The surface covered by this nanobody was a helix and its neighboring loops on a methylated-DNA-[protein]-cysteine S-methyltransferase DNA binding domain-containing protein from the Microgenomates group. The helix displayed a methionine and a leucine among charged side chains.

Target sequence: MTNQKLKLFDRVYETVKKIPEGKVMTYGQIAEILGTHDARKVGWAMHGNKDPRIPCHRVVNRKGAVAVNYAFGGGWKEQKMRLLSEGVKFKDEMHVDLKKYLWQIR

Starting nanobody: QLQLVESGGGLVQAGGSMRLSCAASGSTERYIMGWHRQAPGKQRELVAAIIREETIYDDSVKGRFTISRDNTKNTVYLQMNSLKVEDTAVYYCARRDFTRPGRYFYWGQGTQVTVSS

Predicted starting complex, target first:
Amino acid sequence: MTNQKLKLFDRVYETVKKIPEGKVMTYGQIAEILGTHDARKVGWAMHGNKDPRIPCHRVVNRKGAVAVNYAFGGGWKEQKMRLLSEGVKFKDEMHVDLKKYLWQIR
Amino acid sequence: QLQLVESGGGLVQAGGSMRLSCAASGSTERYIMGWHRQAPGKQRELVAAIIREETIYDDSVKGRFTISRDNTKNTVYLQMNSLKVEDTAVYYCARRDFTRPGRYFYWGQGTQVTVSS
Repeated sequence: MTNQKLKLFDRVYETVKKIPEGKVMTYGQIAEILGTHDARKVGWAMHGNKDPRIPCHRVVNRKGAVAVNYAFGGGWKEQKMRLLSEGVKFKDEMHVDLKKYLWQIR
Repeated sequence: QLQLVESGGGLVQAGGSMRLSCAASGSTERYIMGWHRQAPGKQRELVAAIIREETIYDDSVKGRFTISRDNTKNTVYLQMNSLKVEDTAVYYCARRDFTRPGRYFYWGQGTQVTVSS
């Protein structure tokens, strides 16, 4: 893993820490903020995260879906439980209501 | 120390119904409460959870099981209808604490549910 990749993951984690309780961002939004345009790298950082204090559960895909392979065990239902505990509502089984809960940095 | 005591388990014929109760020694209102089950030789798995006013069910029980709670009695219920032999397991009540980093479970001792054909 290169020093550039390690710096990118740290930048991803710092961005994710800024997402408020009860809000979400998409992998693509984070990628654009960081200048990478490769949302898969954001996904790799989320999957590789070992620090439970980083609120990775607040990151969803462009349609608002929770991750099938969500870290920290329990899969997508674990991510959903964490979001529901914060008051985030879902428009269907796996998709967050992005119209209401998407965080937009201005 | 929080105690969770399950009751209501037993033997039931397939197609029947059963209601499990989980009495908590402390408040359940602001916590995620759930039911998990463990069949012989299998891992303990989530059956249902209640979070604020929202519920989550495992796909295998959706439409047949209903989780609810009575905050005045600090009690969580699992109504199980249309029971199948595959529902046979020890059922555990759990409280989750998402206010702390990591995964923190408080478990009850379990109650056996046996569904006979």

All structures and effects on binding were computational judgments from predicted complexes, not measurements. Numbering is sequential along each chain and follows no antibody scheme. Every substitution was made in the binder.

## Mutant 1

Isoleucine 56 was changed to glutamine, tyrosine 57 to tryptophan and glycine 102 to tyrosine. In CDR2, Ile56 had rested against target Lys77, Lys80, Met81 and Leu84, and Tyr57 had grazed Lys77. In CDR3, the Gly102 backbone had hydrogen-bonded to target Arg82. The mutant ranked far worse than the start. It had no reliable pose, but a polar amide may have suited the nonpolar patch poorly.

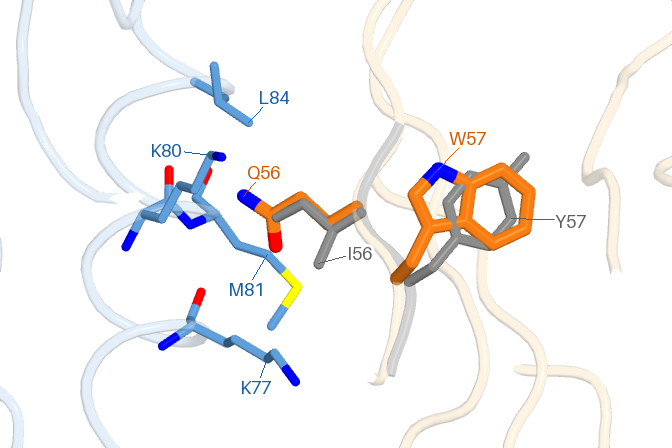
Isoleucine 56 to glutamine and tyrosine 57 to tryptophan, overlaid on the earlier pose, with old side chains gray, new ones orange and target Lys77, Lys80, Met81 and Leu84 blue. The close-ups each come from a single predicted structure, whose polar contacts are dashed; the text goes by what most predictions agree on, which may be fewer bonds.

## Mutant 2

This mutant changed isoleucine 51 to tryptophan, arginine 96 to aspartate and phenylalanine 98 to isoleucine. Ile51 had touched target Leu84 and Ser85, Arg96 had formed a salt bridge with target Glu78, and Phe98 had covered target Met81, Arg82 and Ser85. The modelled interaction became much weaker. Placement was uncertain, though crowding by tryptophan or repulsion between aspartate and Glu78 could have contributed.

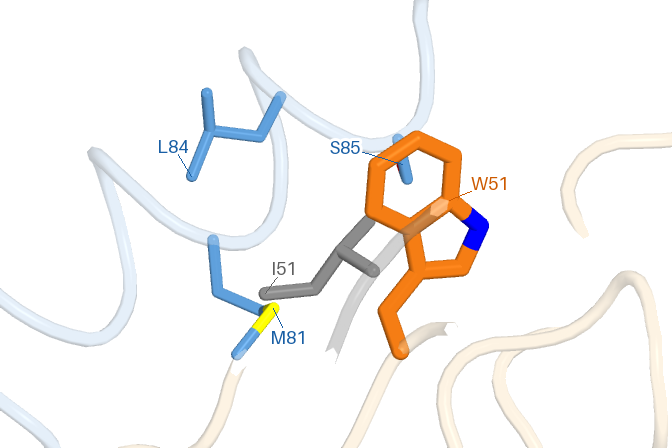
Isoleucine 51 to tryptophan beside target Met81, Leu84 and Ser85.

## Mutant 3

Arginine 52 to glutamine, at a residue hydrogen-bonded to the target Ser85 backbone, accompanied isoleucine 56 to glutamine over the helix. The pair was expected to reduce affinity sharply. No dependable pose emerged, and the substitution shared with mutant 1 cast suspicion on Gln56.

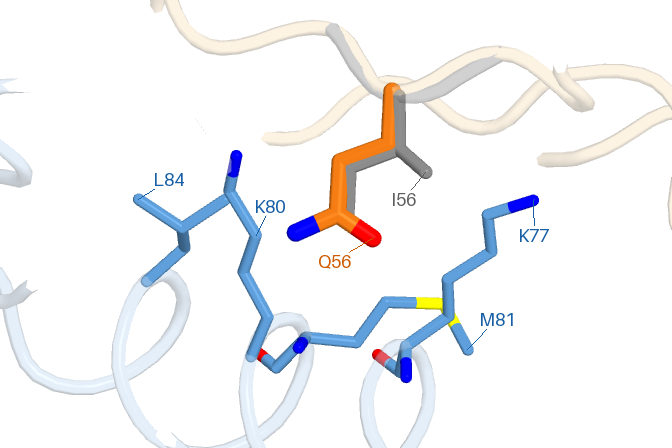
Isoleucine 56 to glutamine, overlaid on the earlier pose near target Met81 and Leu84.

## Mutant 4

Arginine 96 to serine and glycine 102 to glutamate altered the partners of target Glu78 and Arg82, respectively. The mutant underperformed the start in silico. Neither new residue held a lasting contact, suggesting that polar interactions had been lost without compensation.

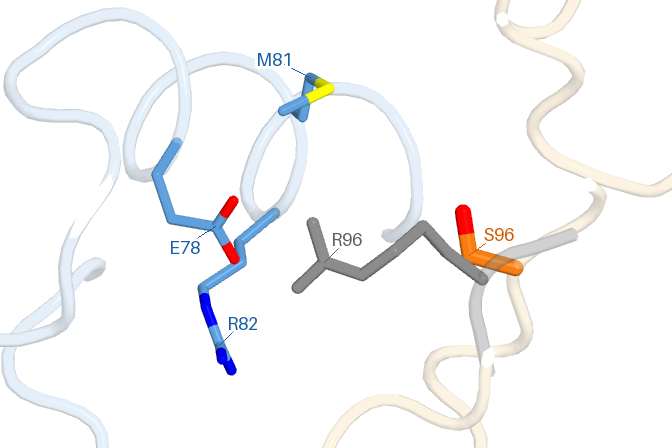
Arginine 96 to serine with target Glu78, Met81 and Arg82.

## Mutant 5

Glutamate 54 to tryptophan, against target Leu84, joined phenylalanine 98 to tyrosine and glycine 102 to tryptophan, both at contacts with target Arg82. The combination was computed to be unfavorable. Trp54 still met Leu84 and Trp102 reached target Pro52, but Tyr98 retained only target Ser85. Reduced coverage of target Met81 may have mattered.

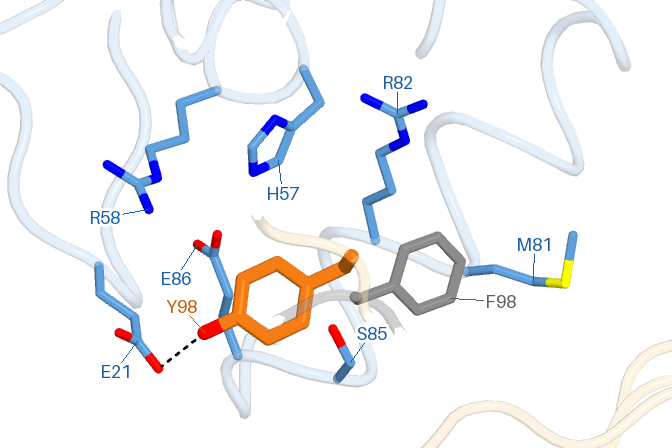
Phenylalanine 98 to tyrosine near target Met81, Arg82 and Ser85.

## Mutant 6

Isoleucine 56 to methionine altered the helix contact, while proline 101 to glutamate replaced a CDR3 residue lying against target Pro52 and Arg53. The ranking hardly moved, and the start was retained. Met56 kept the partners of isoleucine, as might suit another hydrophobic side chain. Glu101 only brushed Pro52, suggesting that this loop contact was dispensable.

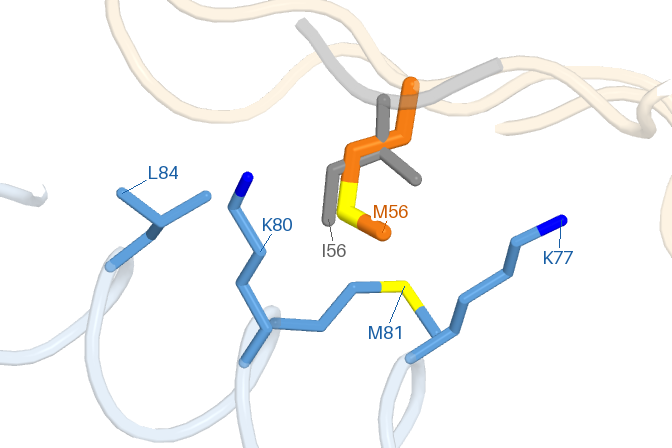
Isoleucine 56 to methionine among target Lys77, Lys80, Met81 and Leu84.

## Mutant 7

Arginine 52 to histidine and phenylalanine 98 to lysine replaced two partners of target Ser85. Predicted affinity was essentially unchanged, and neither was kept. His52 merely skimmed target Leu84, and Lys98 skimmed Ser85. The contacts did not readily explain this tolerance, although binder Asp59 no longer lay near the like-charged target Glu93.

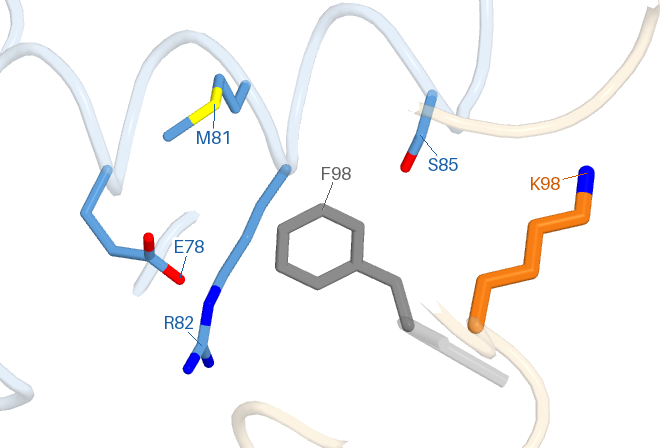
Phenylalanine 98 to lysine with target Glu78, Met81, Arg82 and Ser85.

## Mutant 8

Arginine 96 to serine, at the salt bridge to target Glu78, was paired with arginine 103 to methionine. Arg103, in CDR3, had lightly touched target Phe72, Gly73, Gly74, Glu78 and Arg82. The mutant ranked far worse than the start. It could not be placed reliably, perhaps because both positive charges near Glu78 were gone.

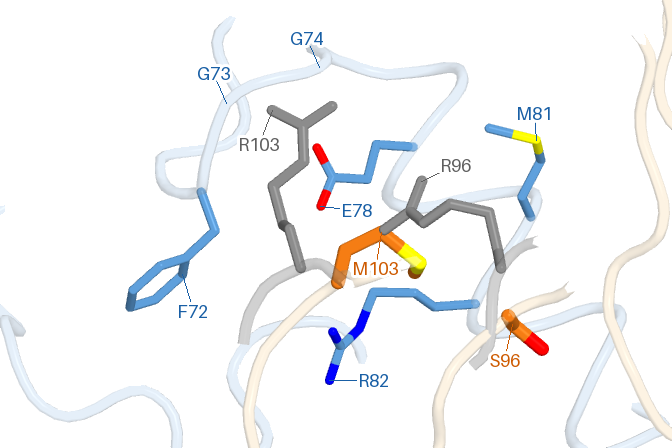
Arginine 103 to methionine and arginine 96 to serine near target Phe72, Glu78 and Arg82.

## Mutant 9

The substitutions were arginine 96 to isoleucine and proline 101 to glycine. Arg96 had paired with target Glu78 but also sat near the positive target Arg82, while Pro101 had contacted target Pro52 and Arg53. This mutant outperformed the start in silico and became the best design so far.

Ile96 just reached target Met81 and Gly101 grazed Pro52. Binder Phe98 gained contact with Glu78, and binder Arg103 now supplied the salt bridge. Removing one repulsion while keeping Glu78 paired may have helped, as may a more flexible loop.

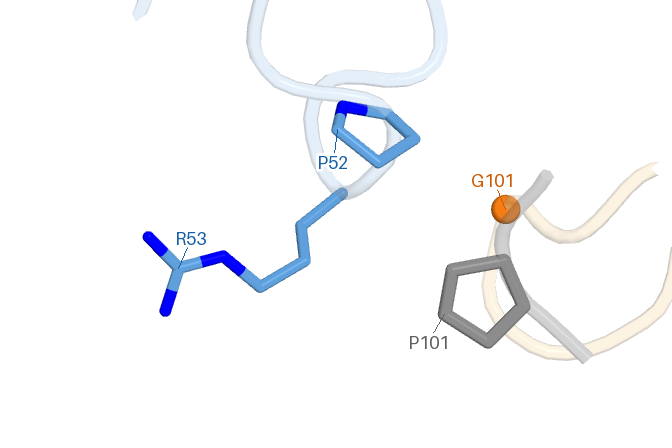
Proline 101 to glycine beside target Pro52 and Arg53.

## Mutant 10

On this new background, isoleucine 51 was changed to lysine, glycine 102 to leucine and arginine 103 to threonine. Ile51 had contacted target Met81, Leu84 and Ser85, Gly102 had brushed target Arg82, and Arg103 had paired with target Glu78. The set was computed to be strongly unfavorable. Without a trustworthy pose, loss of the salt bridge was only one plausible cause.

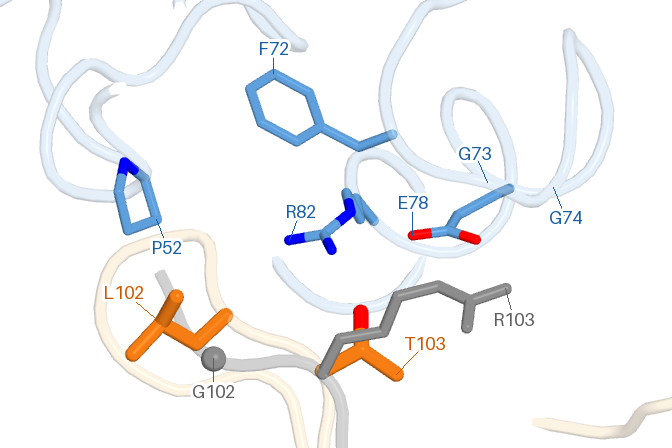
Arginine 103 to threonine and glycine 102 to leucine, overlaid on the earlier pose near target Glu78 and Arg82.

## Mutant 11

Tyrosine 57 to glutamine, at the edge of target Lys77, came with arginine 103 to tyrosine, opposite target Glu78. The modelled interaction weakened greatly. Gln57 still grazed Lys77, and Tyr103 lay against Glu78 without a salt bridge, suggesting that packing could not replace charge.

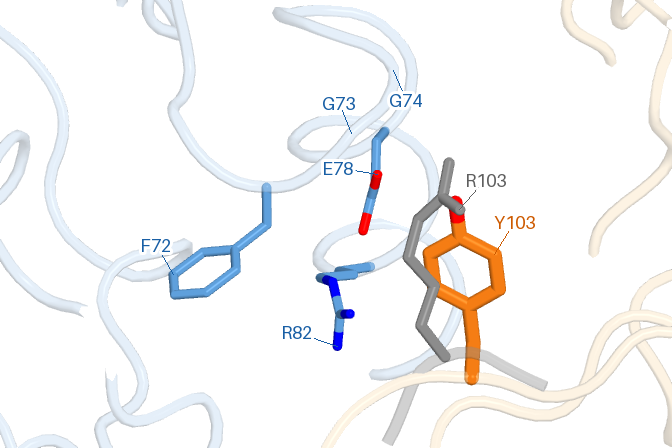
Arginine 103 to tyrosine with target Phe72, Glu78 and Arg82.

## Mutant 12

Isoleucine 56 to glutamate and glycine 101 to methionine altered the broad helix contact and a faint one with target Pro52. The mutant ranked far worse than the best design so far. Glu56 formed a salt bridge with target Lys80 and Met101 reached target Arg53, but position 56 lost target Lys77, Met81 and Leu84. The new contacts apparently could not offset that lost packing.

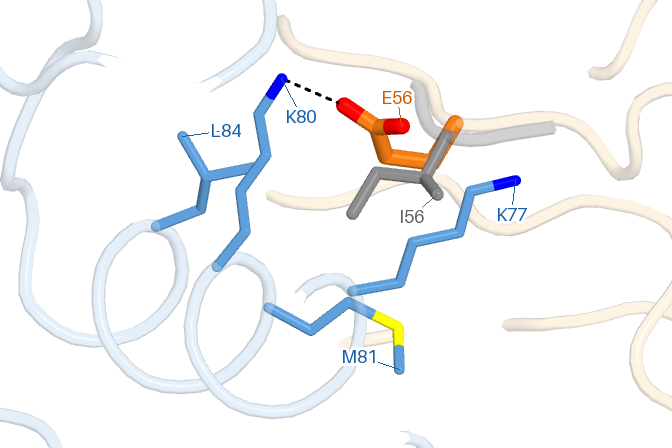
Isoleucine 56 to glutamate among target Lys77, Lys80, Met81 and Leu84.

## Mutant 13

Glutamate 53 to tryptophan, at a CDR2 position with no regular partner, was combined with arginine 103 to aspartate, facing target Glu78. A large reduction in affinity was predicted. Trp53 reached target Lys89, but Asp103 held no contact and binder Arg52 lost its hydrogen bond. Placing one acid near another was probably costly.

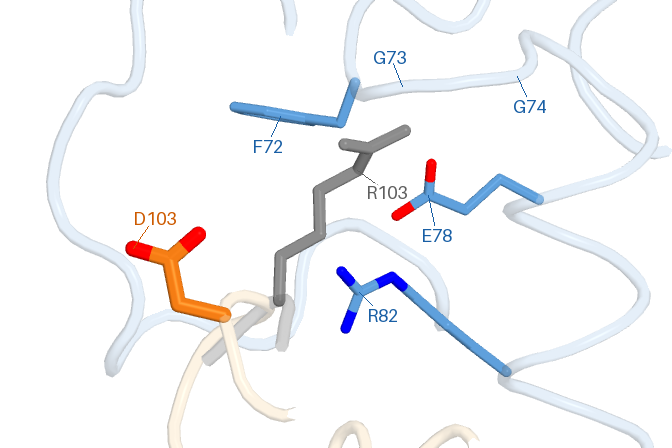
Arginine 103 to aspartate near target Glu78 and Arg82.

## Mutant 14

Tyrosine 57 to aspartate and glycine 101 to isoleucine replaced residues that had skimmed target Lys77 and Pro52, respectively. In silico, the mutant underperformed the best design so far. Asp57 gained a backbone hydrogen bond to Lys77 and Ile101 met target Pro52 and Phe72, so the contacts left the decline unexplained.

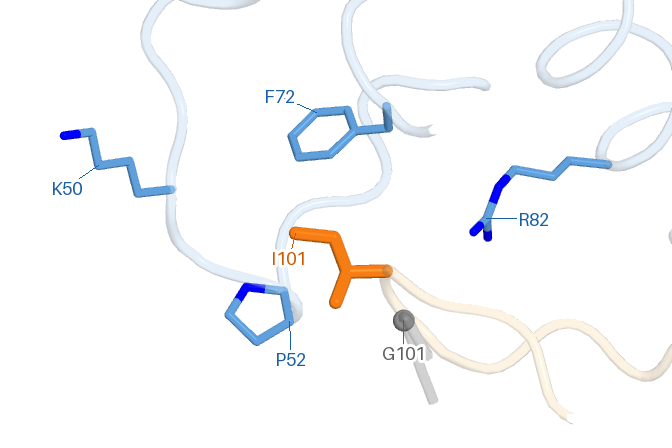
Glycine 101 to isoleucine with target Pro52 and Phe72.

## Mutant 15

Isoleucine 32 to leucine, at a CDR1 contact with target Ser85, accompanied isoleucine 56 to valine, over target Lys77, Lys80, Met81 and Leu84. Together they were expected to enhance affinity, and both were carried forward.

Leu32 lay against Met81, and Val56 kept every partner except Leu84. Binder Ile51 and Arg52 lost their contacts with Ser85. A better hydrophobic fit around Met81 was a plausible reason, although neither substitution was tested alone.

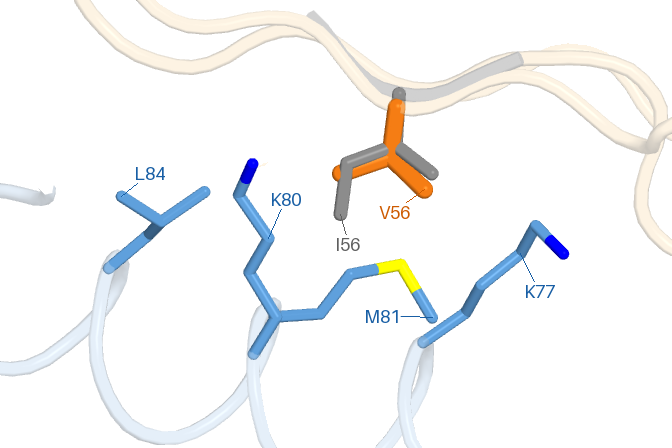
Isoleucine 56 to valine beside target Lys77, Lys80, Met81 and Leu84.

## Mutant 16

CDR2 received isoleucine 51 to lysine, arginine 52 to asparagine and glutamate 54 to glutamine. Ile51 and Glu54 had touched target Leu84, whereas Arg52 had no stable partner. The modelled interaction grew stronger, making this the best design so far.

Lys51 hydrogen-bonded to the target Ser85 backbone, and Asn52 grazed target Gly87 and Lys89. Gln54 lay against target Leu84 and Lys89 and hydrogen-bonded to the target Phe90 backbone. Binder Ala49, Thr55 and Phe98 also gained helix contacts. Lysine and glutamine can donate hydrogen bonds to backbone carbonyls, which may have secured CDR2 at the end of the helix. Lys51 had also appeared in mutant 10, whose decline may therefore have reflected its other substitutions or its background.

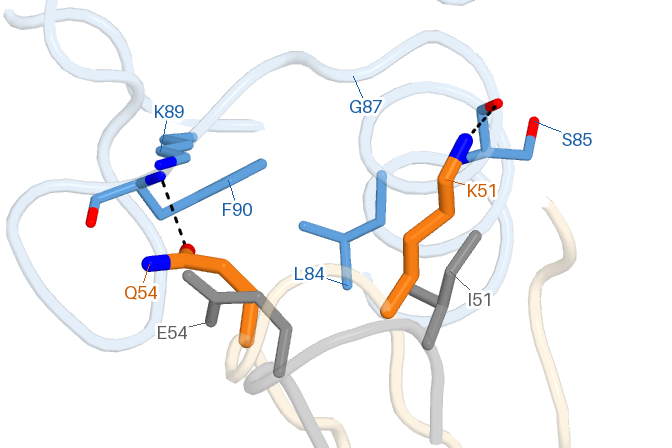
Glutamate 54 to glutamine and isoleucine 51 to lysine with target Leu84, Ser85, Lys89 and Phe90.

## Mutant 17

Valine 56 to arginine and phenylalanine 98 to serine replaced two residues resting on target Met81. The pair was computed to be highly unfavorable. No convincing pose was found, but hydrophobic coverage was presumably lost, and arginine may have been repelled by target Lys77 and Lys80.

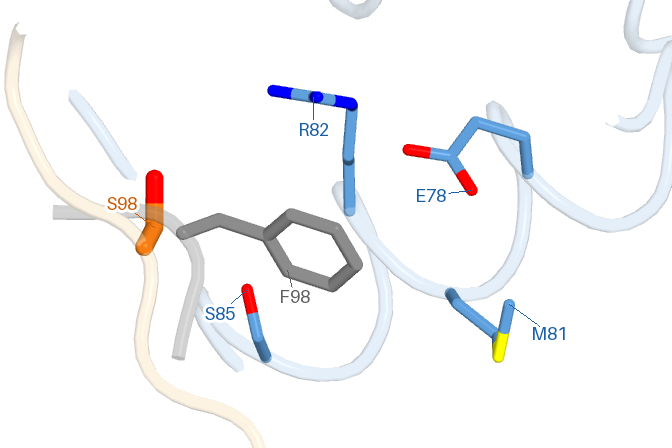
Phenylalanine 98 to serine, overlaid on the earlier pose near target Met81, Arg82 and Ser85.

## Mutant 18

Lysine 51 to leucine and glutamine 54 to glutamate replaced the residues bonded to the backbone of target Ser85 and Phe90. The mutant ranked worse than the best design so far. Both new side chains touched only target Leu84, and the contacts gained by binder Ala49, Thr55 and Phe98 disappeared. This supported a role for the hydrogen bonds without separating the two.

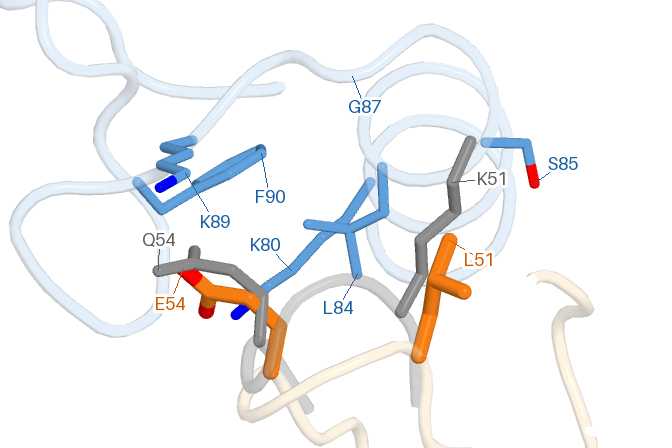
Glutamine 54 to glutamate and lysine 51 to leucine near target Leu84, Ser85 and Phe90.

## Final design

Mutant 16 was the best overall, ranking far better than the start, with a confidently predicted interface. It carried Leu32, Lys51, Asn52, Gln54, Val56, Ile96 and Gly101.

Final sequence: QLQLVESGGGLVQAGGSMRLSCAASGSTERYLMGWHRQAPGKQRELVAAIKNEQTVYDDSVKGRFTISRDNTKNTVYLQMNSLKVEDTAVYYCARIDFTRGGRYFYWGQGTQVTVSS

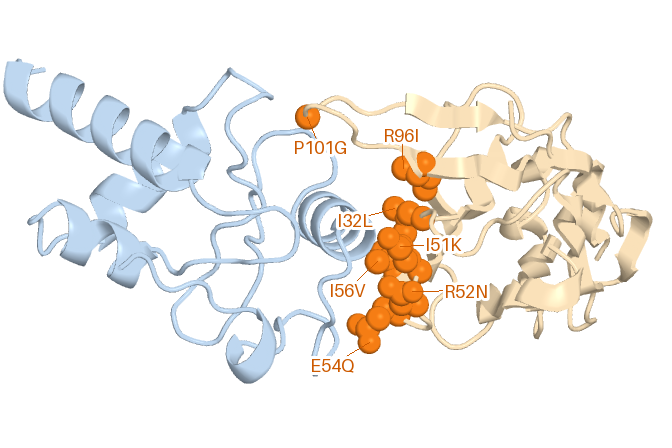
The final complex, with the target pale blue, the binder pale orange and side chains that differ from the start as orange spheres.

Because substitutions always came in groups, the preferences at single positions remained inferences. The predictions favored nonpolar coverage of target Met81 by binder Leu32, Leu46, Ala49, Val56 and Phe98, although lysine was tolerated at 98 in one combination. They also favored hydrogen-bond donors at binder positions 51 and 54, directed at the backbone of target Ser85 and Phe90. Charge pairing completed the modelled interface: binder Arg103 met target Glu78, with isoleucine rather than a second arginine at 96, and framework Asp59 and Lys62 met target Lys77 and Glu93.

In the binder, the predictions argued against polar or charged residues at 56 and against removing Arg103. Every mutant that replaced Gly102 or Tyr57 also ranked worse, and added contacts with the target's peripheral loops did not make up for disrupted helix packing or charge pairing.